A binder for this bacterial RelE/ParE family toxin, from a type II toxin-antitoxin system, faces a mixed surface. The site is mostly helical, with aliphatic and aromatic side chains lying among charged and polar ones. Covering the former sheds water profitably, whereas covering the latter costs energy unless they are given partners.

The target sequence is: MEKSKVLIFPSAKRDLQEIVDYINQQSSFDDVTLYDELVNSIGLLSQMPMRHPSIKNPLLRAKGYRVLVVRSYLVFYVVIGNVVQIRRILHGKRRYEFLL

The starting binder, a 121-residue nanobody, is: QVQLVESGGALVQPGGSLRLSCAASGFTILFSAIRWYRQAPGKEREWVAYILVLLGETSYEDSVKGRFTISRDDARNTVYLQMNSLKPEDTAVYYCAKPKSLLNPDEIDSWGQGTQVTVSS

Here is the predicted structure of the unmutated complex.
């Protein structure tokens, strides 16, 4: 049973904090469960980090980017050795290529 | 199986400090939330503080704000509660707990056994 280490980059922590701040300003139950799903899905990457597709953009693919989809959010990560690096967590409607 | 074990409770004088530990097993504390509660003799258990461990975001009950601080040690799978400027009204059994939902803590998944803190001259 091999598990990868999950490392959350500062940029992804800021992304998560913005999502939490947005949720805290709303009164929607669906928004609260979004954070649960994001964090749980990121945690599962410690077990099977390569199960999600590579990003389609060729330059970002060459950098090793993979994408985990949680509702309307995209979790961008790379796997280097035994470490899963969570680089950004962005809404799918954003032009995220510029931000990676 | 999920377990939480508190330690570090002691008898201290008013104005003193203690650091409580909440050691987790059966799950990775980094991807969870930890809440601290306390129960004084003859009173109901009350919320004290919490942490979203991944983000390090913390929140504290008003009477302990500025005196209590949560920290973590991911390598030891442990959360700490640093309690400074202790007062007699802080006397209680302190519990750490894992909520079912990270942001909506209405329901607790697992409780620790508790550790006694006594603030007395």
């Amino acid at each position: 049973m091999e598990k990868s280490k999950v490392l959350i980059f500062p940029s992804a922590k800021r992304d998560l904090q913005e999502i939490v701040d947005y949720i805290n300003q709303q009164s929607s139950f669906d928004d609260v469960t979004l954070y649960d799903e994001l964090v749980n899905s990121i945690g599962l990457l410690s077990q099977m980090p390569m199960r999600h597709p590579s990003i389609k953009n060729p330059l970002l693919r060459a950098k090793g980017y993979r994408v985990l989809v949680v509702r309307s959010y995209l979790v961008f990560y790379v796997v280097i050795g035994n470490v899963v690096q969570i680089r950004r967590i962005l809404h799918g409607k954003r032009r995220y290529e510029f931000l990676l | 199986q999920v377990q939480l074990v508190e330690s570090g409770g002691a008898l201290v004088q008013p104005g003193g400090s203690l650091r409580l530990s909440c050691a987790a097993s059966g799950f990775t504390i980094l991807f969870s939330a930890i809440r601290w509660y306390r129960q004084a003799p003859g009173k109901e258990r009350e919320w004290v503080a919490y942490i979203l461990v991944l983000l390090g975001e913390t929140s504290y009950e008003d009477s302990v704000k500025g005196r209590f601080t949560i920290s973590r040690d991911d390598a030891r799978n442990t959360v700490y509660l640093q309690m400074n400027s202790l007062k007699p009204e802080d006397t209680a059994v302190y519990y750490c707990a894992k909520p079912k939902s990270l942001l909506n803590p209405d329901e607790i998944d697992s409780w620790g056994q508790g550790t006694q803190v006594t603030v007395s001259s």

All structures and binding effects here are computed predictions, not experimental measurements. Numbering runs sequentially along each chain, without an antibody scheme.

At the start, the binder's F31 in CDR1, L52, L54 and L55 in CDR2, and L102 and L103 in CDR3 supply the packing. Its S101 hydrogen-bonds to target D36, and its framework R72 lies near the like charge of target K13. Swaps are always in the binder, and each mutant is compared with the reference, the best design so far. Swaps carry forward only when a mutant becomes the reference.

L52T puts a short, polar side chain in place of a CDR2 leucine that rests on target Y35. The variant shows much poorer predicted binding, and no reliable pose emerges. Threonine probably lacks the reach and nonpolar surface to cover the ring.

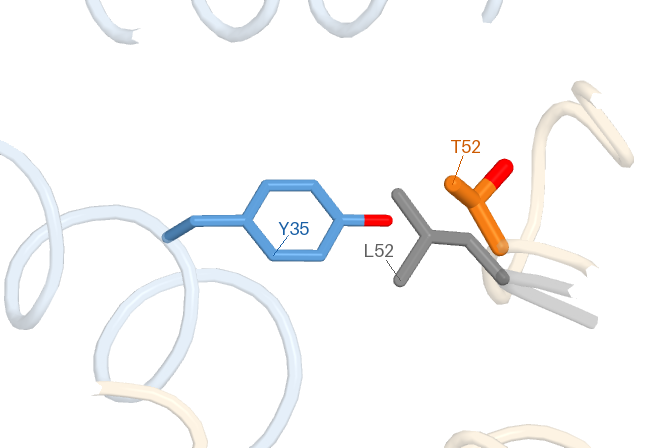
L52T laid onto the reference pose beside target Y35, with the old side chain gray, the new one orange and the target blue. Each close-up shows one of several predicted models, with close polar atoms joined by dashes; only those that persist from model to model count as bonds in the text.

L102K+L103W changes two CDR3 leucines. L102 lies against target Y35, D36 and V39, with a backbone hydrogen bond to D36, while L103 touches I23 and Y35. The computed effect on binding is unfavorable. The binder cannot be placed with confidence; tryptophan may be too bulky, or lysine poorly accommodated, but the two cannot be separated.

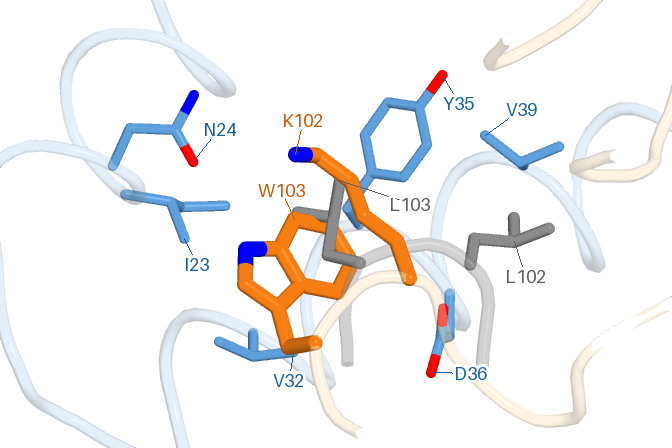
L102K+L103W laid onto the reference pose, with target I23, Y35, D36 and V39.

L54I+L102T alters the same L102 along with CDR2's L54, which contacts target I8 and V39. In silico, the pair should raise affinity, and it becomes the reference. I54 meets target L16 and V39. T102 keeps the Y35 contact and backbone bond and adds another hydrogen bond to D36, while binder L55 leaves Y35. The extra bond may contribute, though neither swap can be credited alone.

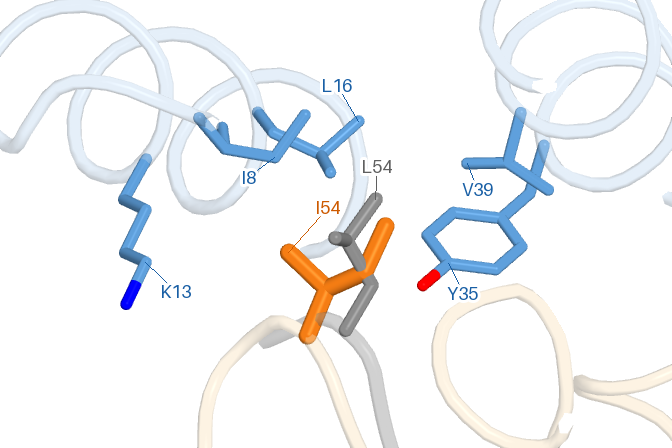
L54I among target I8, K13, L16, Y35 and V39.

I54L+L55S acts on CDR2, where I54 touches target L16 and V39, and L55 spans K13, L16, Q17 and V20. This mutant shows poorer modelled binding. L54 reaches target I8, L16, V39 and I42, and binder L52 and E57 pick up V20, but S55 manages only L16 and a backbone hydrogen bond to Q17. Those gains may not repay the loss of leucine's broad coverage at 55.

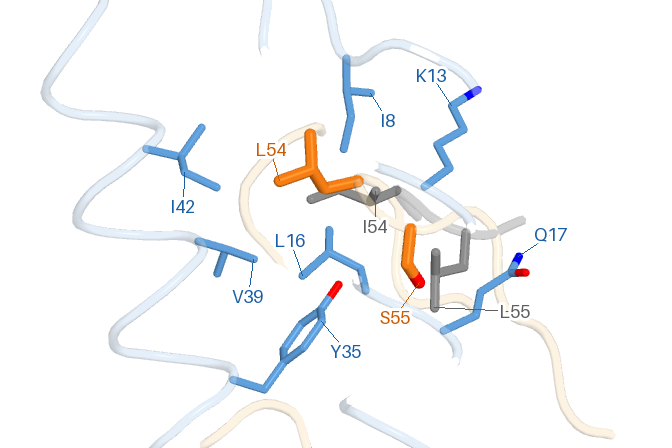
I54L+L55S with target I8, L16, Q17, V39 and I42.

F31V+I54Y shrinks the CDR1 phenylalanine that covers target V6, V39 and G43, and enlarges the isoleucine next to L16 and V39. The predicted effect is strongly unfavorable, with no dependable model of the complex. Loss of the ring at 31, crowding at 54, or both could be responsible.

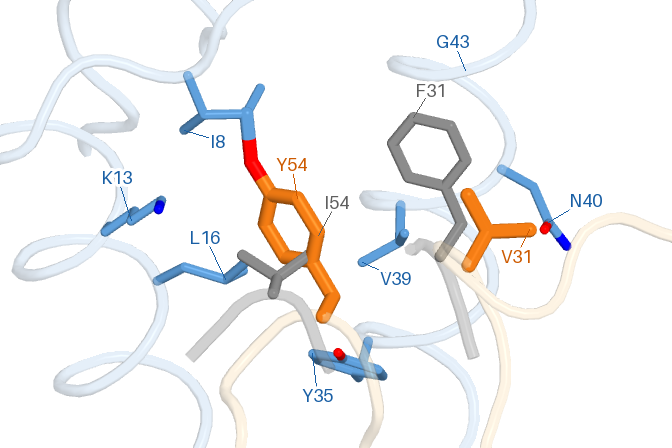
F31V+I54Y with target I8, K13, L16, V39 and G43.

N104R lengthens a CDR3 residue that only grazes target V32. By calculation, it should leave affinity about where it is, so the reference stands. R104 settles against V32 and binder I54 picks up target I8, but these added contacts bring no evident benefit.

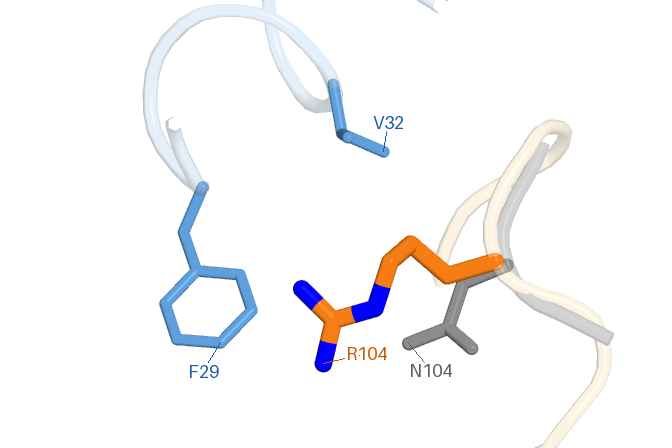
N104R near target F29 and V32.

L55Y introduces a ring where the CDR2 leucine lies across target K13, L16, Q17 and V20. The variant shows far poorer predicted binding and has no convincing pose. Taken with the serine mutant, this suggests a spot sized for leucine, where a larger, rigid side chain fits badly.

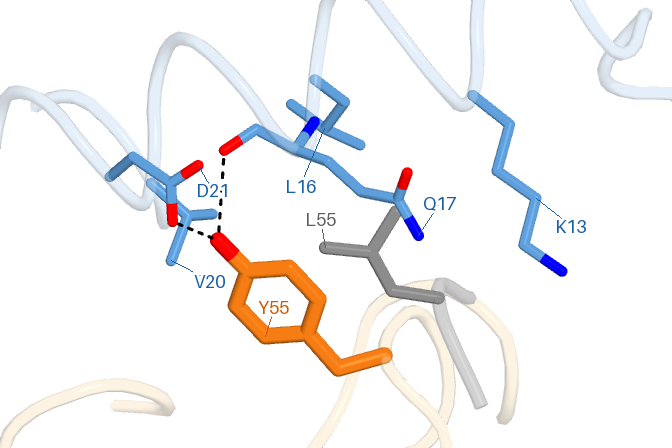
L55Y against target K13, L16, Q17, V20 and D21.

D106G removes a CDR3 carboxylate that has no persistent contact with the target. The modelled effect is essentially null, and the swap is not kept. Glycine makes no lasting contact either, so the loop seems indifferent to losing this side chain.

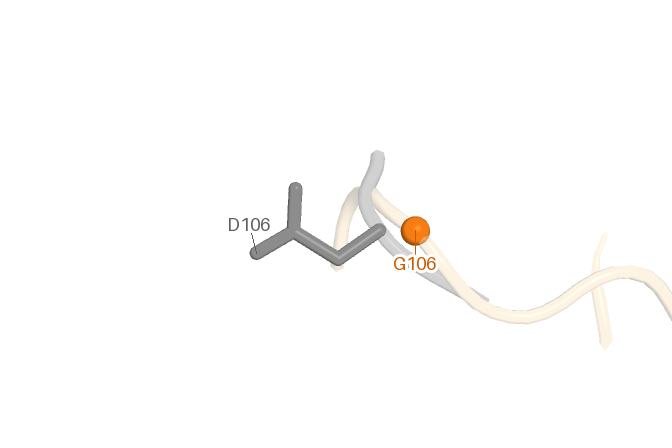
D106G, with no target residue close enough to draw.

T102E replaces the CDR3 threonine that touches target Y35 and hydrogen-bonds twice to D36. In silico, it should lower affinity sharply. There is no trustworthy pose to inspect, but a carboxylate beside D36 would be expected to repel it, and could not donate a hydrogen bond as the hydroxyl does.

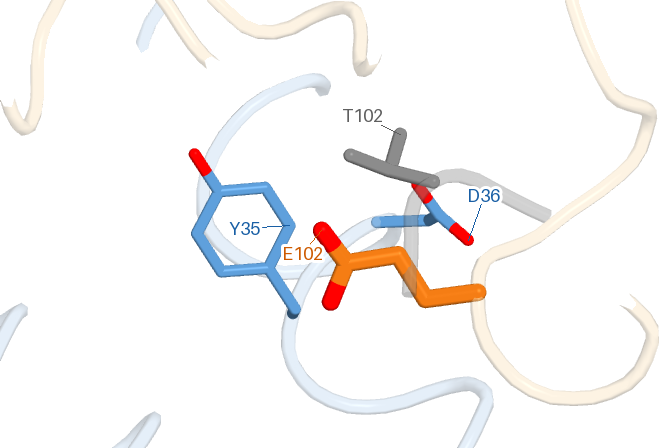
T102E laid onto the reference pose, beside target Y35 and D36.

T102V keeps the shape of that threonine against target Y35 and D36, exchanging its hydroxyl for a methyl. This variant shows poorer computed binding. V102 retains the Y35 contact and backbone bond but loses the second bond to D36, and binder L55 slips off target V20. Since the shapes nearly match, the hydroxyl probably accounts for threonine's advantage.

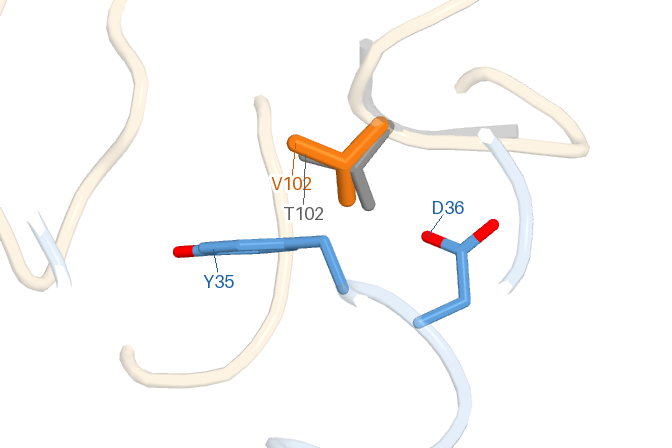
T102V beside target Y35 and D36.

F31E puts an acid where the CDR1 ring covers target V6, V39 and G43. Its predicted effect is severely unfavorable, and the complex has no well-defined arrangement. That nonpolar patch presumably offers a carboxylate nothing in return for giving up its water.

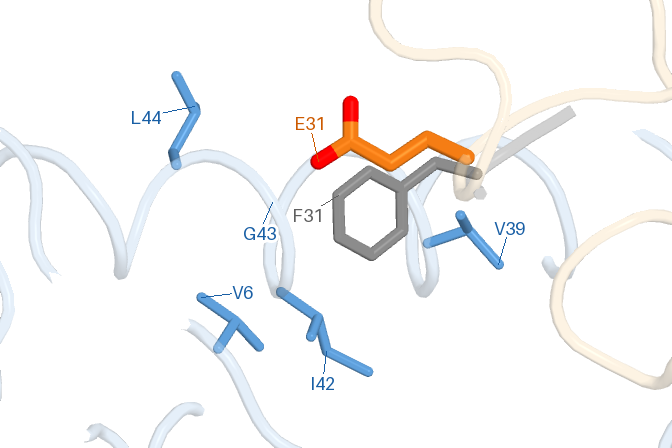
F31E with target V6, V39, I42, G43 and L44.

L55D places a short acid in CDR2, where leucine contacts target K13, L16, Q17 and V20. By calculation, affinity should fall steeply, and no credible pose is found. Although K13 offers an opposite charge, any attraction seems too small to make up for the lost hydrophobic packing.

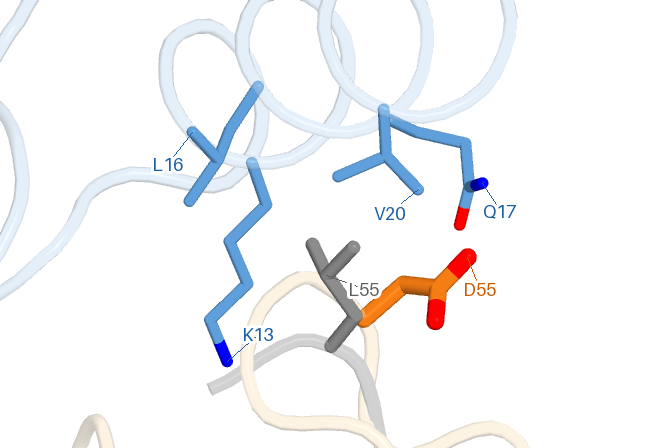
L55D laid onto the reference pose, with target K13, L16, Q17 and V20.

T102L+E107I changes the threonine on target Y35 and D36, together with a CDR3 glutamate that has no regular partner on the target. The mutant shows roughly unchanged predicted binding and is not carried forward. L102 covers Y35 and V39 and keeps only the backbone bond to D36, while I107 stays unengaged. Binder L52 loses Y35, and I54 trades V39 for I8. Leucine's longer reach may offset the missing hydroxyl as valine cannot, though the second swap clouds the comparison.

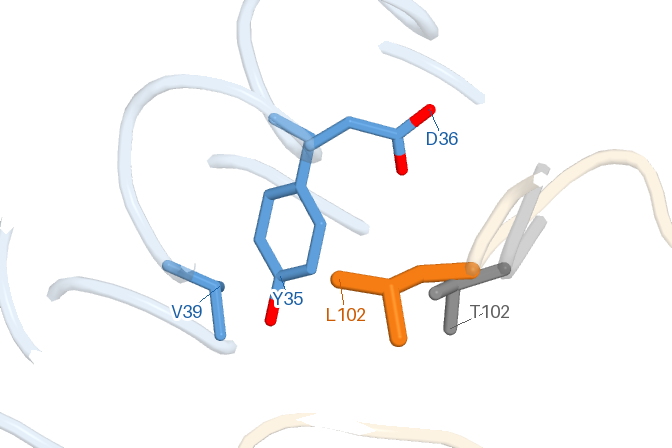
T102L with target Y35, D36 and V39.

I54P+S101Y replaces the CDR2 isoleucine on target L16 and V39 and the CDR3 serine bonded to D36. The computed effect is unfavorable. P54 merely brushes target I8, K13, L16 and Y35, while Y101 leans on F29 and T33 and gives up the D36 bond. Either the looser packing or the lost bond could explain the decline.

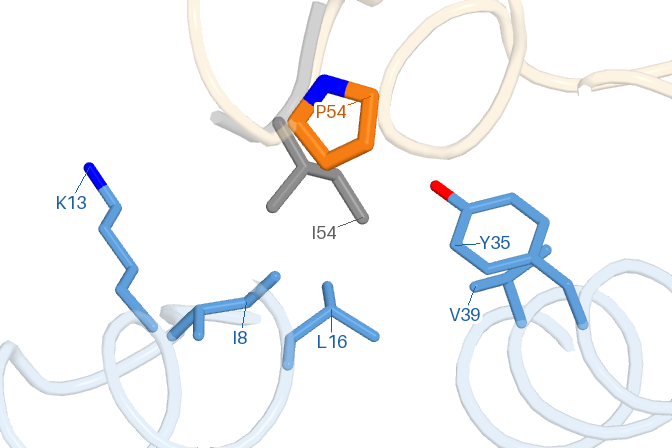
I54P among target I8, K13, L16, Y35 and V39.

F31L keeps a hydrophobic side chain at the CDR1 position over target V6, V39 and G43, but removes the ring. In silico, it should greatly lower affinity. As with the valine and glutamate mutants here, the pose is uncertain. Hydrophobicity alone appears insufficient, and phenylalanine's size or flatness may matter, either to the contact or to the loop's shape.

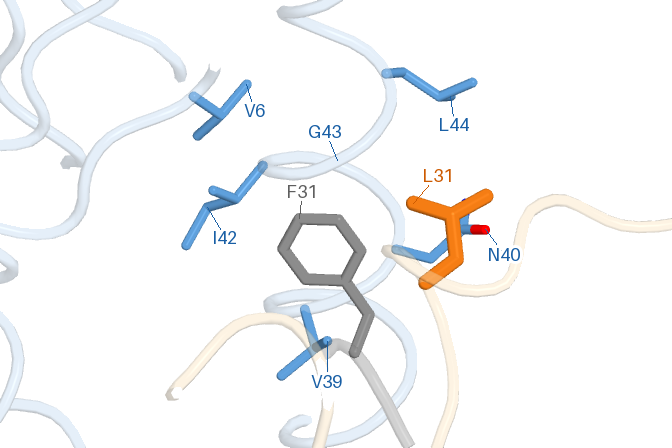
F31L with target V6, V39, I42 and G43.

A33G takes the methyl from a CDR1 alanine that makes no consistent target contact. The variant shows poorer modelled binding. G33 is likewise unengaged, and binder I54 shifts from target V39 to I8. The contacts do not really explain the loss; glycine might loosen the support beneath the loops.

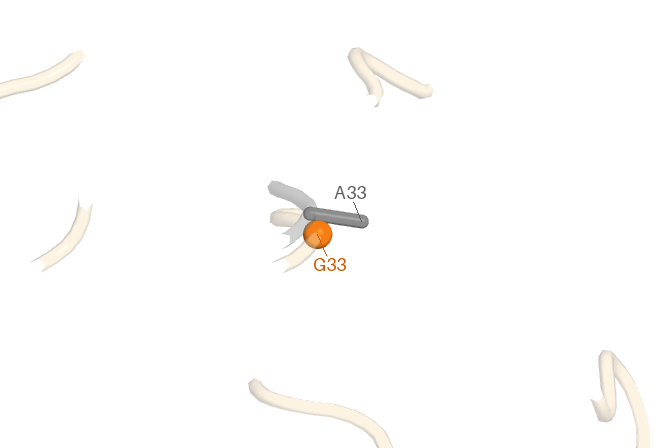
A33G, with no target residue near enough to show.

E57N substitutes a shorter, neutral amide for a CDR2 glutamate that just skims target Q17. The predicted effect is favorable, and this mutant becomes the reference, with I54 and T102 retained. N57 hydrogen-bonds to Q17, and binder I54 adds target I8. A well-placed pairing of two amides is the likely source of the gain.

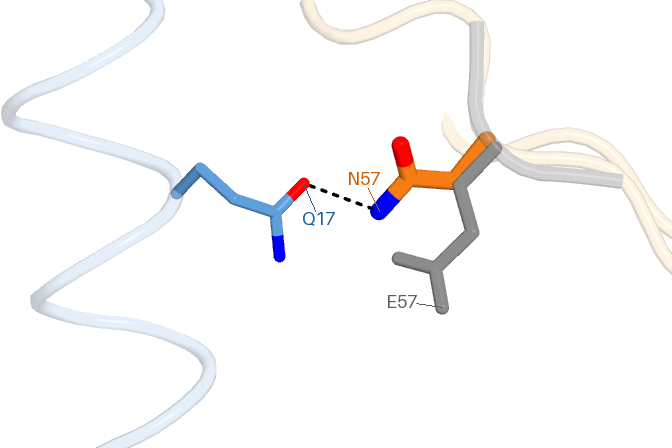
E57N beside target Q17.

I54Y+T102R enlarges both the isoleucine on target I8, L16 and V39 and the threonine on Y35 and D36. By calculation, the pair should raise affinity, making it the new reference. Y54 lies against target I8 and K13. R102 runs along Y35, D36 and V39, keeps the backbone bond, forms a salt bridge with D36 and hydrogen-bonds to N40. Elsewhere in the binder, L55 regains Y35, F31 leaves V39 and G43, and R72 is no longer near K13.

Arginine plausibly combines leucine's packing with a polar partner for D36, although neither swap is isolated. Tyrosine evidently can fit at 54, which points toward F31V as the liability in F31V+I54Y.

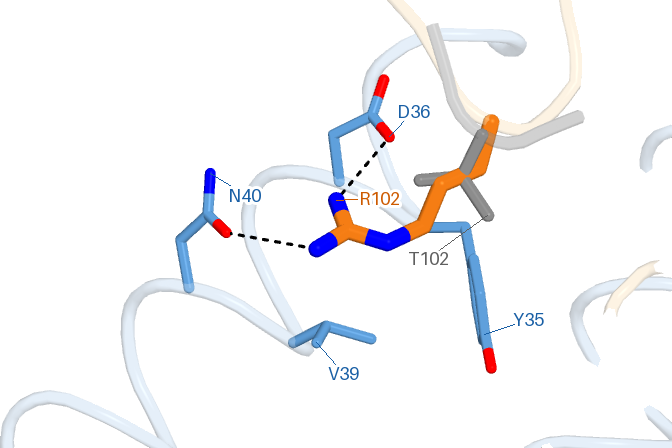
T102R with target Y35, D36, V39 and N40.

L52M+R102N changes the CDR2 leucine now touching target V20 and Y35, and the arginine engaging Y35, D36, V39 and N40. The mutant shows poorer predicted binding. M52 keeps both contacts. N102 holds Y35 and hydrogen-bonds twice to D36, but lacks the salt bridge and the reach to V39 and N40. Binder L103 loses target V20 and Y35, while F31 gains I8 and V39. Losing arginine's network seems the likelier cause, though methionine may share the blame.

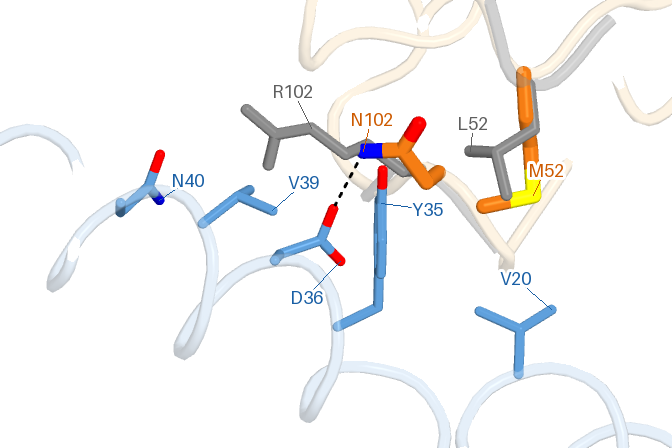
L52M+R102N with target V20, Y35, D36, V39 and N40.

The best design of the series is therefore L54Y+E57N+L102R relative to the start. It is predicted to bind far better than the starting nanobody, with moderate confidence in the modelled interface.

Its sequence is: QVQLVESGGALVQPGGSLRLSCAASGFTILFSAIRWYRQAPGKEREWVAYILVYLGNTSYEDSVKGRFTISRDDARNTVYLQMNSLKPEDTAVYYCAKPKSRLNPDEIDSWGQGTQVTVSS

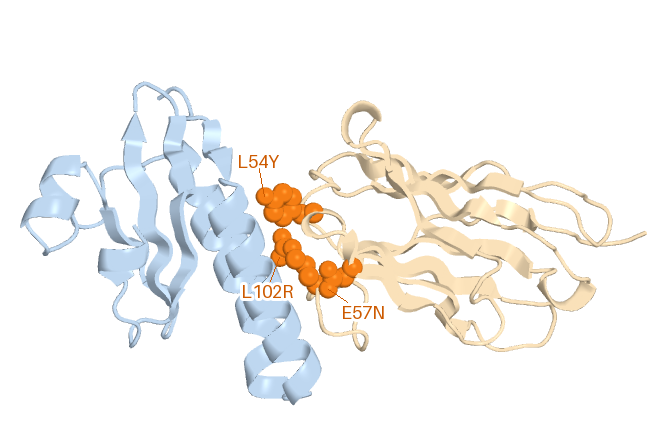
The whole final complex, with the target pale blue, the binder pale orange and the side chains that differ from the start as orange spheres.

The predictions favor a binder with a hydrophobic center and matched polar groups around it. Leucines at binder positions 52, 55 and 103 form that center over target V20 and Y35, extending to L16 and I23. Position 54 accepts a substantial aliphatic or aromatic side chain near target I8, with tyrosine favored in the company of R102. Target D36 is the polar focus, served by binder S101 and by position 102, where the preferred design has an arginine that both packs and pairs charges. At 57, a neutral amide suits target Q17.

The predictions also favor keeping binder F31 and A33, even though neither is among the main contacts of the final interface, while the swaps tried at 104, 106 and 107 offer no apparent gain. They argue against acids at 31, 55 or 102, smaller replacements for the phenylalanine at 31, threonine at 52, tyrosine at 55, valine at 102 and glycine at 33.